# Side-chain swaps in a minibinder against a PadR-like regulator

The target is a bacterial transcriptional regulator of the PadR-like family.

Target sequence: MATKALIAASTKPMVLSILSYGENYGYNIIQEVERMSGGELQWTDAMLYPVLKRMEKEKLISSRWVKTESGRKRKYYKITDTGRAKLTEEKTQWLNVNTIFESLWGNQDRLSLTEIQIPIQ

Starting minibinder: SEARRRLAPALVNFFRSAFEELGPEAFGPEFVRLARRFMRDAEAGRLSERELSETFKAIIRTLMREEAEAQ

Modelled complex:
């Protein structure tokens, strides 16, 4: 079972990874996180939107409003160049952390870190 | 060492990210105290590679214990 800290620490890299494949919106980001994590990460709107707001404030992502065919507006998010550099850094840091978790729990008891796919480039 | 220079920022970022996402109040008090001290010591260059690894593991064990007690 993943610890609270491990789940929390994966949030920013997961959002950046999803957005590295293209612009996306909140509902779809939640679905992609669940799929990429093998069901380990089931985010809610209440959890996700403060994260997106903070990442936008940090200039890791940007957003724009887009009118849908129904006339409703949907907020799309896009990774910035700063966000791409951060994603590369996060992957490197995550690999170092994973090595320590492997030594802590052994291979048979290892957290499912490999189920959280963080595509780098 | 090269390993220490690589490891210290990664371990600090782990705790920093956890606190940014959930806030320190989401965690038990011993974990928060130990993690904050660790981040200060690691950023100041006061911990060797072995100390970084062993202290990080001890803090994670504290986290797991506090999570189990809260269930």
């Amino acid at each position: 079972m993943a610890t609270k800290a491990l789940i929390a620490a994966s949030t920013k890299p997961m959002v950046l990874s999803i957005l590295s494949y293209g612009e996306n919106y909140g509902y779809n980001i939640i679905q992609e996180v669940e799929r990429m994590s093998g069901g380990e990460l089931q985010w809610t709107d209440a959890m996700l939107y403060p994260v997106l707001k903070r990442m936008e404030k940090e200039k890791l992502i940007s957003s724009r409003w887009v009118k849908t065919e129904s006339g409703r507006k949907r907020k799309y998010y896009k990774i910035t160049d700063t966000g791409r550099a951060k994603l590369t850094e996060e992957k490197t840091q995550w690999l170092n952390v994973n090595t320590i978790f492997e030594s802590l729990w052994g291979n048979q008891d290892r957290l499912s870190l490999t189920e959280i796919q963080i595509p780098i480039q | 060492s090269e390993a220490r220079r690589r490891l210290a920022p990664a371990l600090v970022n782990f705790f920093r990210s956890a606190f940014e996402e959930l806030g320190p109040e989401a965690f038990g008090p011993e974990f928060v105290r130990l993690a904050r001290r660790f981040m200060r010591d690691a950023e100041a260059g006061r911990l060797s590679e072995r100390e970084l690894s062993e202290t990080f593991k001890a803090i994670i064990r504290t986290l797991m214990r506090e999570e189990a007690e809260a269930q």

Every structure and binding outcome described here comes from prediction, and none has been measured.

## Candidate 1: I60L

The swap I60L, in the binder's third helix, underperforms the starting design in silico. Leucine has the same size and hydrophobicity as isoleucine but branches one carbon farther from the backbone. Neither design is placed on the target with confidence, so there are no dependable contacts to explain the difference. The starting design remains the template, meaning the best design so far, on which each new candidate is built and against which it is judged.

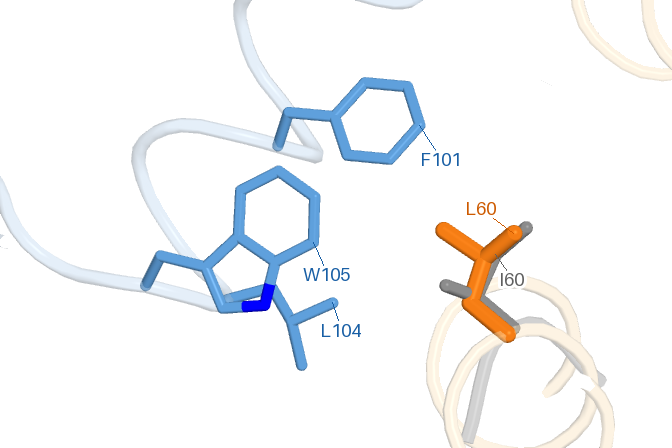
The binder's I60L swap near target F101, L104 and W105, with the old side chain in gray, the new one in orange and target residues in blue. Each close-up shows one of several predicted models, with close polar atoms joined by dashes; the discussion ignores those that don't recur across predictions.

## Candidate 2: R6Q

R6Q, in the binder's first helix, leaves predicted affinity about where it was. Glutamine removes a positive charge while keeping the position polar. The binding mode is uncertain with either residue, so little can be learned about this position's surroundings, and the template keeps R6.

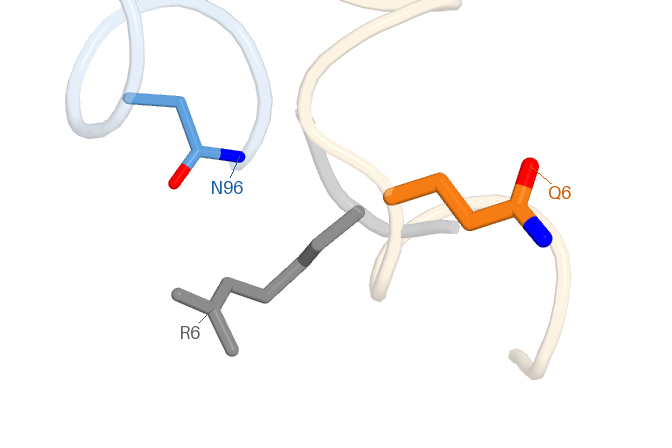
The binder's R6Q swap, shown with target N96.

## Candidate 3: E21D

With E21D, near the end of the first helix, the design ranks worse. Aspartate keeps the negative charge on a shorter side chain and is generally less favorable in helices than glutamate. Again no reliable placement emerges, so the loss cannot be traced to a contact. The swap is dropped.

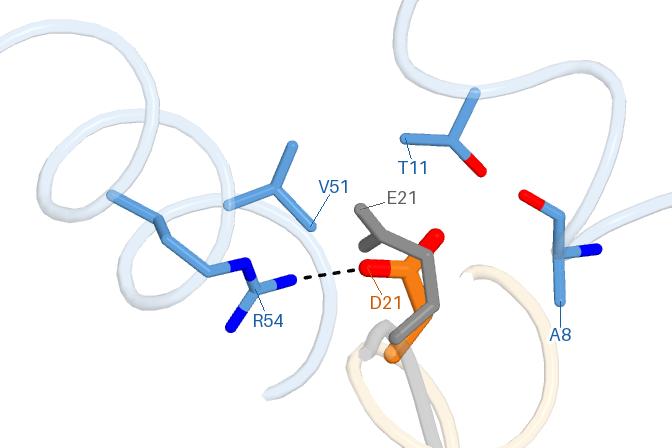
The binder's E21D swap, shown with target A8, T11, V51 and R54.

## Candidate 4: E21V

E21V outperforms the template in silico. The binder now settles into a credible position, with V21 resting against target A8, T11, M47 and V51. These side chains form a largely nonpolar patch, where an acid would have to shed water and receive little in return. That probably explains why valine suits the site better than either glutamate or aspartate. This candidate becomes the template.

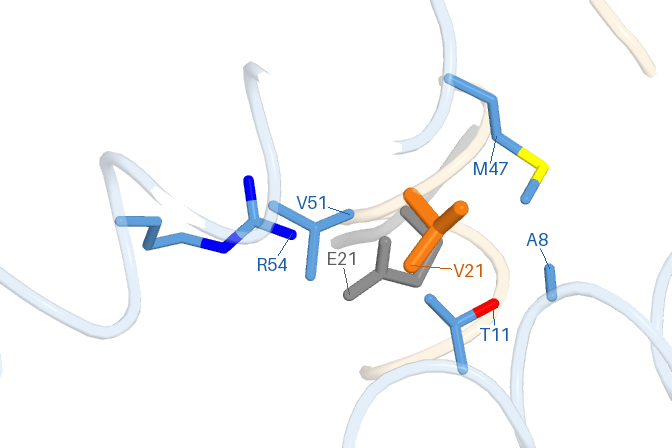
The binder's E21V swap, shown with target A8, T11, M47, V51 and R54.

## Candidate 5: F27Y+S53T

Predicted affinity increases with F27Y+S53T. In the loop after the binder's first helix, Y27 lies against target K4 and A5 just as phenylalanine did, now with a hydroxyl on the ring. In the third helix, S53 only grazed target I100, whereas T53 sits firmly against it.

Threonine's extra methyl group is a plausible source of the gain, since it offers nonpolar surface to an isoleucine. The swaps arrive together, however, so neither can be given the credit. Both enter the template.

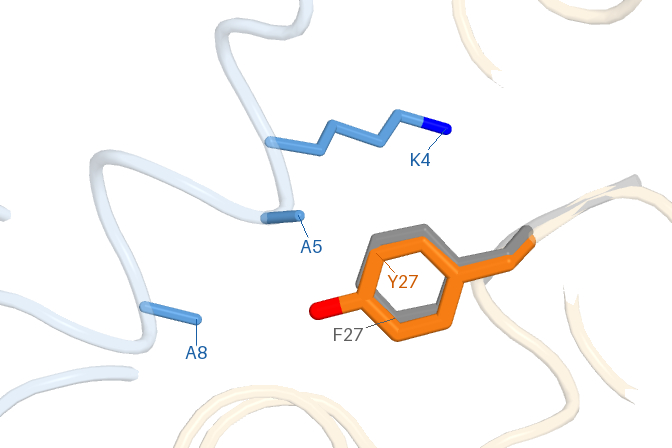
The binder's F27Y swap, shown with target K4, A5 and A8.

## Candidate 6: A10H

A10H is predicted to be damaging. In the binder's first helix, A10 touches target Q93. Histidine keeps that contact and reaches target T92 as well, while binder L7 comes to rest on target N96.

These added contacts do not explain the decline. A bulky, polar ring may cost more to accommodate than it returns, or the helix may miss alanine's stabilizing effect. A larger interface is not necessarily a better one, and A10 stays.

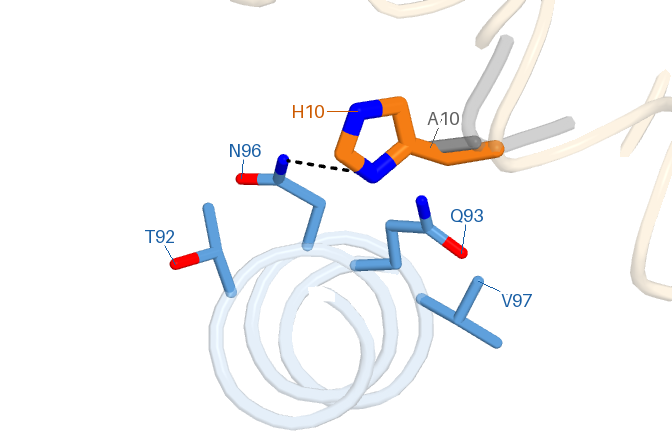
The binder's A10H swap, shown with target T92, Q93, N96 and V97.

## Candidate 7: A26V+T53D

The pair A26V+T53D is predicted to be tolerated, ranking about level with the template. Binder A26, in the loop, makes a hydrogen bond through its backbone to target K4, while V26 merely brushes that lysine. In the third helix, D53 retains only a faint contact with target I100.

Both local interactions loosen without a clear penalty, which suggests that neither is essential in this setting, though the separate effects are unknown. Neither swap is carried forward.

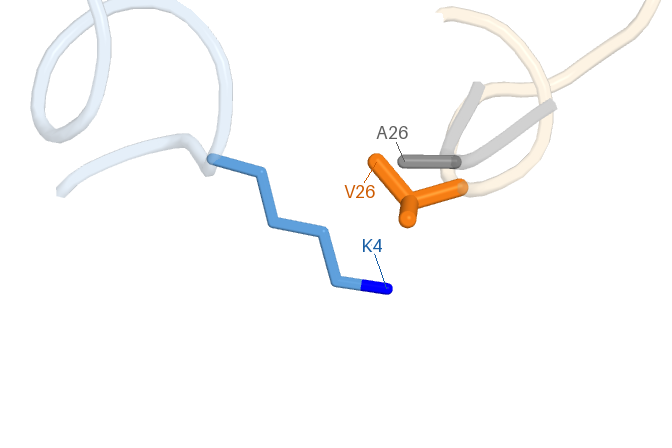
The binder's A26V swap, shown with target K4.

## Candidate 8: S17G

S17G makes no clear difference to the ranking. Serine, in the binder's first helix, sits against target A9, and glycine makes only glancing contact with target A8 and A9. The serine side chain therefore seems to contribute little, and even glycine's greater flexibility brings no evident cost. The template retains S17.

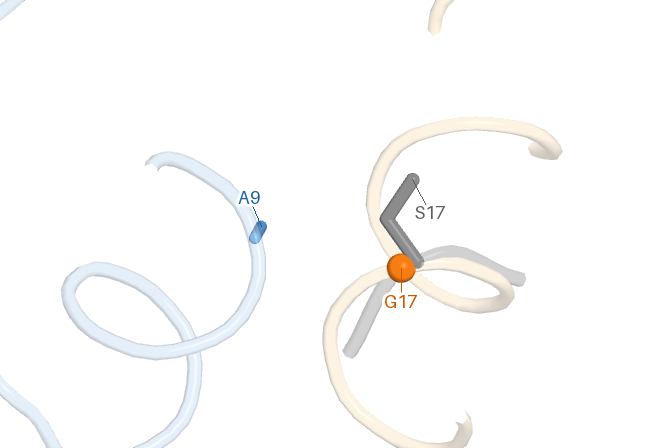
The binder's S17G swap, shown with target A9.

## Candidate 9: L11I+F14Q

Predicted affinity decreases sharply with L11I+F14Q, both in the first helix. In the template, binder L11 leans on target I100, and binder F14 nestles among target A5, L6, A9, W94, V97 and F101. After the swaps, the binder can no longer be positioned reliably.

A phenyl ring is well matched to such a pocket of aliphatic and aromatic side chains, whereas glutamine would fill it less completely and bury a polar amide. F14Q is thus the likelier culprit on chemical grounds, but the altered branching of L11I could also contribute. Both swaps are discarded.

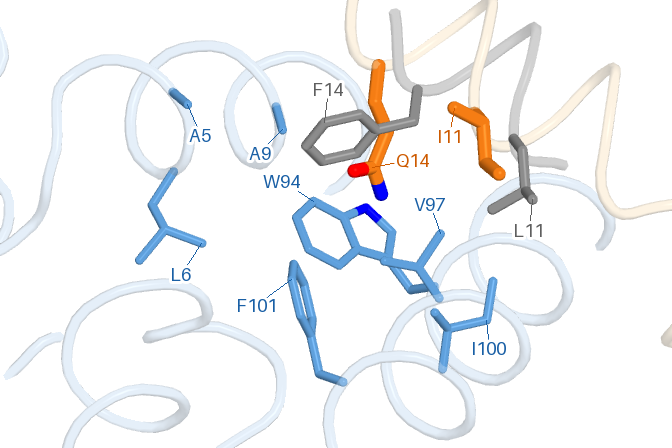
The binder's F14Q and L11I swaps, shown with target A5, L6, A9, W94, V97, I100 and F101.

## Candidate 10: A18L

A18L ranks far worse than the template. Binder A18, one helical turn beyond F14, sits directly against target A5, and with leucine there the modelled complex loses its well-defined arrangement. Facing alanines let two helices approach closely, so the likely problem is lack of room. Even a nonpolar surface can reject a hydrophobic residue that is too large. A18 is kept.

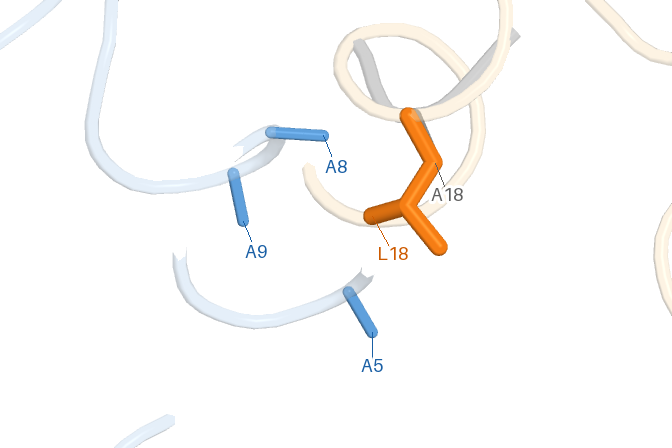
The binder's A18L swap, shown with target A5, A8 and A9.

## Candidate 11: L63E

L63E outperforms the template by a wide margin in silico. Leucine, in the binder's third helix, scarcely reached target A5. Glutamate lies against target T3 and A5, forms a hydrogen bond with T3, and accepts hydrogen bonds from the backbone of target K4 and A5. Elsewhere, binder E20 gains a salt bridge to target R54.

Target K4 and A5 begin a helix, and backbone NH groups in a helix's first turn lack partners within it. A carboxylate can cap these groups and complement the partial positive charge at that end, which leucine cannot do. This capping is the most plausible reason for the large gain, and L63E joins the template.

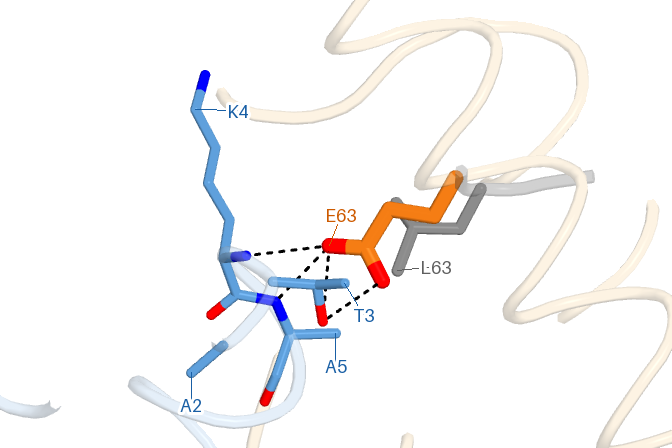
The binder's L63E swap, shown with target A2, T3, K4 and A5.

## Candidate 12: I60T

Predicted affinity holds roughly steady with I60T. Binder I60, in the third helix, contacts target F101 and L104, while the smaller threonine reaches only L104. The salt bridge from binder E20 to target R54 also disappears, so neither it nor this contact with F101 appears essential.

Threonine shares isoleucine's branching close to the backbone, which might be why it is tolerated where leucine was not. That comparison is weak, because I60L was tried on a design with no settled placement. The template keeps I60.

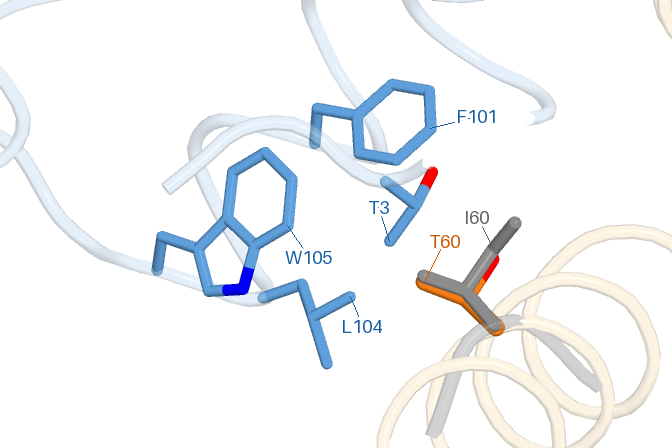
The binder's I60T swap, shown with target T3, F101, L104 and W105.

## Candidate 13: K57F

K57F is predicted to be severely damaging. In the third helix, binder K57 lies along target I100 and L104. Phenylalanine instead contacts target F101, L104 and W105, and binder T53 picks up L104. Meanwhile binder F14 loses touch with target V97 and F101, and binder E20 no longer rests against target R54.

The new ring has chemically suitable neighbors, but it seems to shift the binder and partly unseat F14. Lysine's flexible chain can cover nonpolar surface without forcing that change. The swap is rejected.

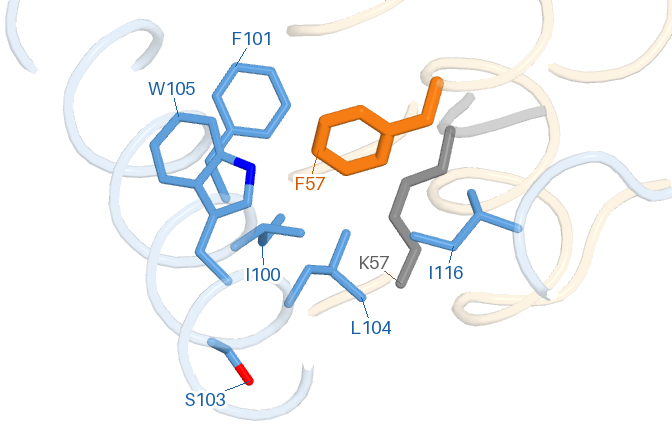
The binder's K57F swap, shown with target I100, F101, S103, L104, W105 and I116.

## Candidate 14: L7I

For L7I, the ranking is essentially unchanged. Leucine, early in the binder's first helix, rests on target N96, whereas isoleucine just skims target I100. The bridge between binder E20 and target R54 is again lost without evident cost. Position 7 appears peripheral enough to accept either shape, and L7 remains in the template.

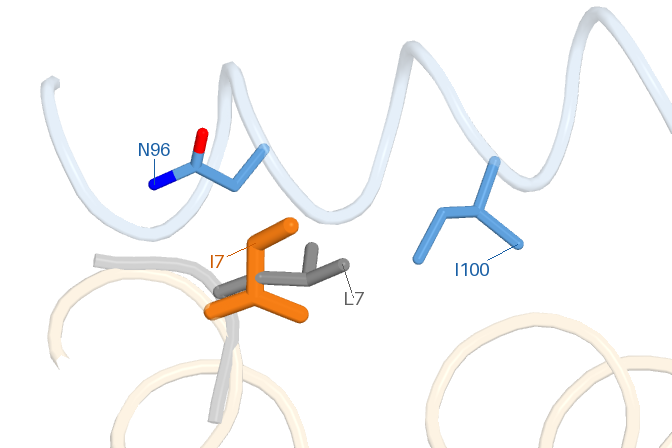
The binder's L7I swap, shown with target N96 and I100.

## Candidate 15: E67W

E67W performs on a par with the template in silico. Near the end of the third helix, binder E67 touches target K4 and hydrogen-bonds to its backbone. Tryptophan gives up these interactions and lies against target M1, while binder E20 loses both its packing and its salt bridge with target R54.

The new nonpolar contact may offset the losses, or E67 may add little when E63 already caps the target helix. The swap is not adopted.

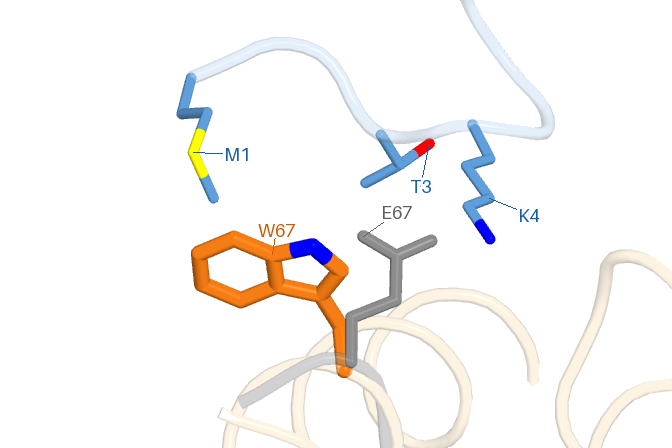
The binder's E67W swap, shown with target M1, T3 and K4.

## Candidate 16: R6G+A18E

R6G+A18E underperforms badly in silico. Binder position 6 hardly reaches target N96 as either arginine or glycine. At position 18, alanine's contact with target A5 gives way to a glutamate that presses against target L6, A8 and A9 and hydrogen-bonds to the backbone of A8 and A9.

The surrounding interface rearranges. Binder F31, I60 and E63 gain contact with target L6, but binder F14 loses target A5, V21 loses target V51, and L22 loses target K4. Together with A18L, this suggests that position 18 has no room for a long side chain, although glycine at position 6 could also weaken the helix. Neither swap is kept.

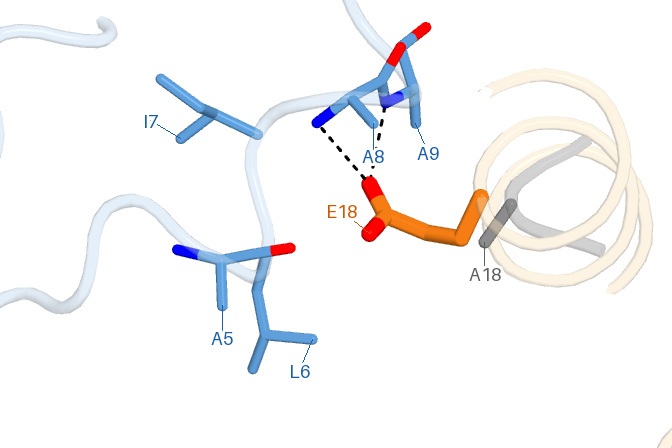
The binder's A18E swap, shown with target A5, L6, I7, A8 and A9.

## The resulting design

The best design overall is candidate 11, which carries E21V+F27Y+S53T+L63E. It ranks far better than the starting design, and its interface is predicted with confidence.

Final minibinder: SEARRRLAPALVNFFRSAFEVLGPEAYGPEFVRLARRFMRDAEAGRLSERELTETFKAIIRTEMREEAEAQ

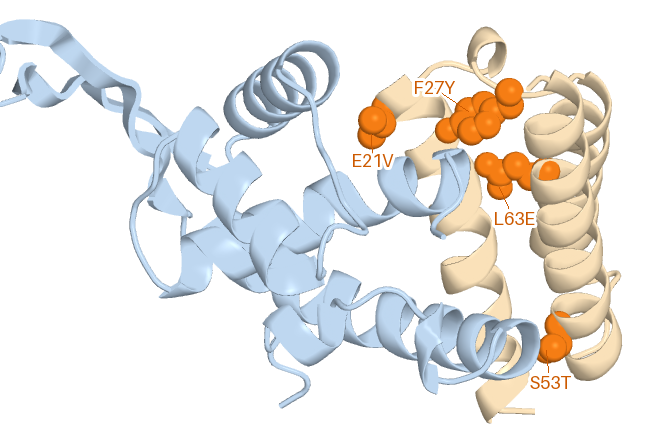
The whole final complex, with the target in pale blue, the binder in pale orange and the side chains that differ from the start as orange spheres.

## What this target wants from a binder

The predictions favor a closely fitted nonpolar interface with an acid at the start of the target's first helix. At its center, the aromatic ring of binder F14 fills the pocket formed by target A5, L6, A9, W94, V97 and F101, although its role was probed only alongside L11I. Binder position 18 calls for a small residue such as alanine opposite target A5, and position 21 for a compact hydrophobe such as valine against target A8 and V51. Glutamate at binder position 63, hydrogen-bonding to target T3 and the backbone of K4 and A5, brings the largest single-swap gain in predicted affinity.

Around this core, binder L11, T53, F56, K57, I60, R61 and M64 cover the target stretch containing I100, F101, L104 and W105, while binder Y27 lies against target K4 and A5. The models prefer Y27 and T53 as a pair, and flexible lysine over phenylalanine at position 57. Binder positions 7, 17, 60 and 67 each accept at least one alternative, and the salt bridge to target R54 appears dispensable.

The predictions argue against bulk at binder positions 10, 18 and 57, an acid at position 21 and, with less certainty, a polar residue at position 14. They give little reason to add contacts for their own sake, especially when those contacts disturb the packing around binder F14 and V21.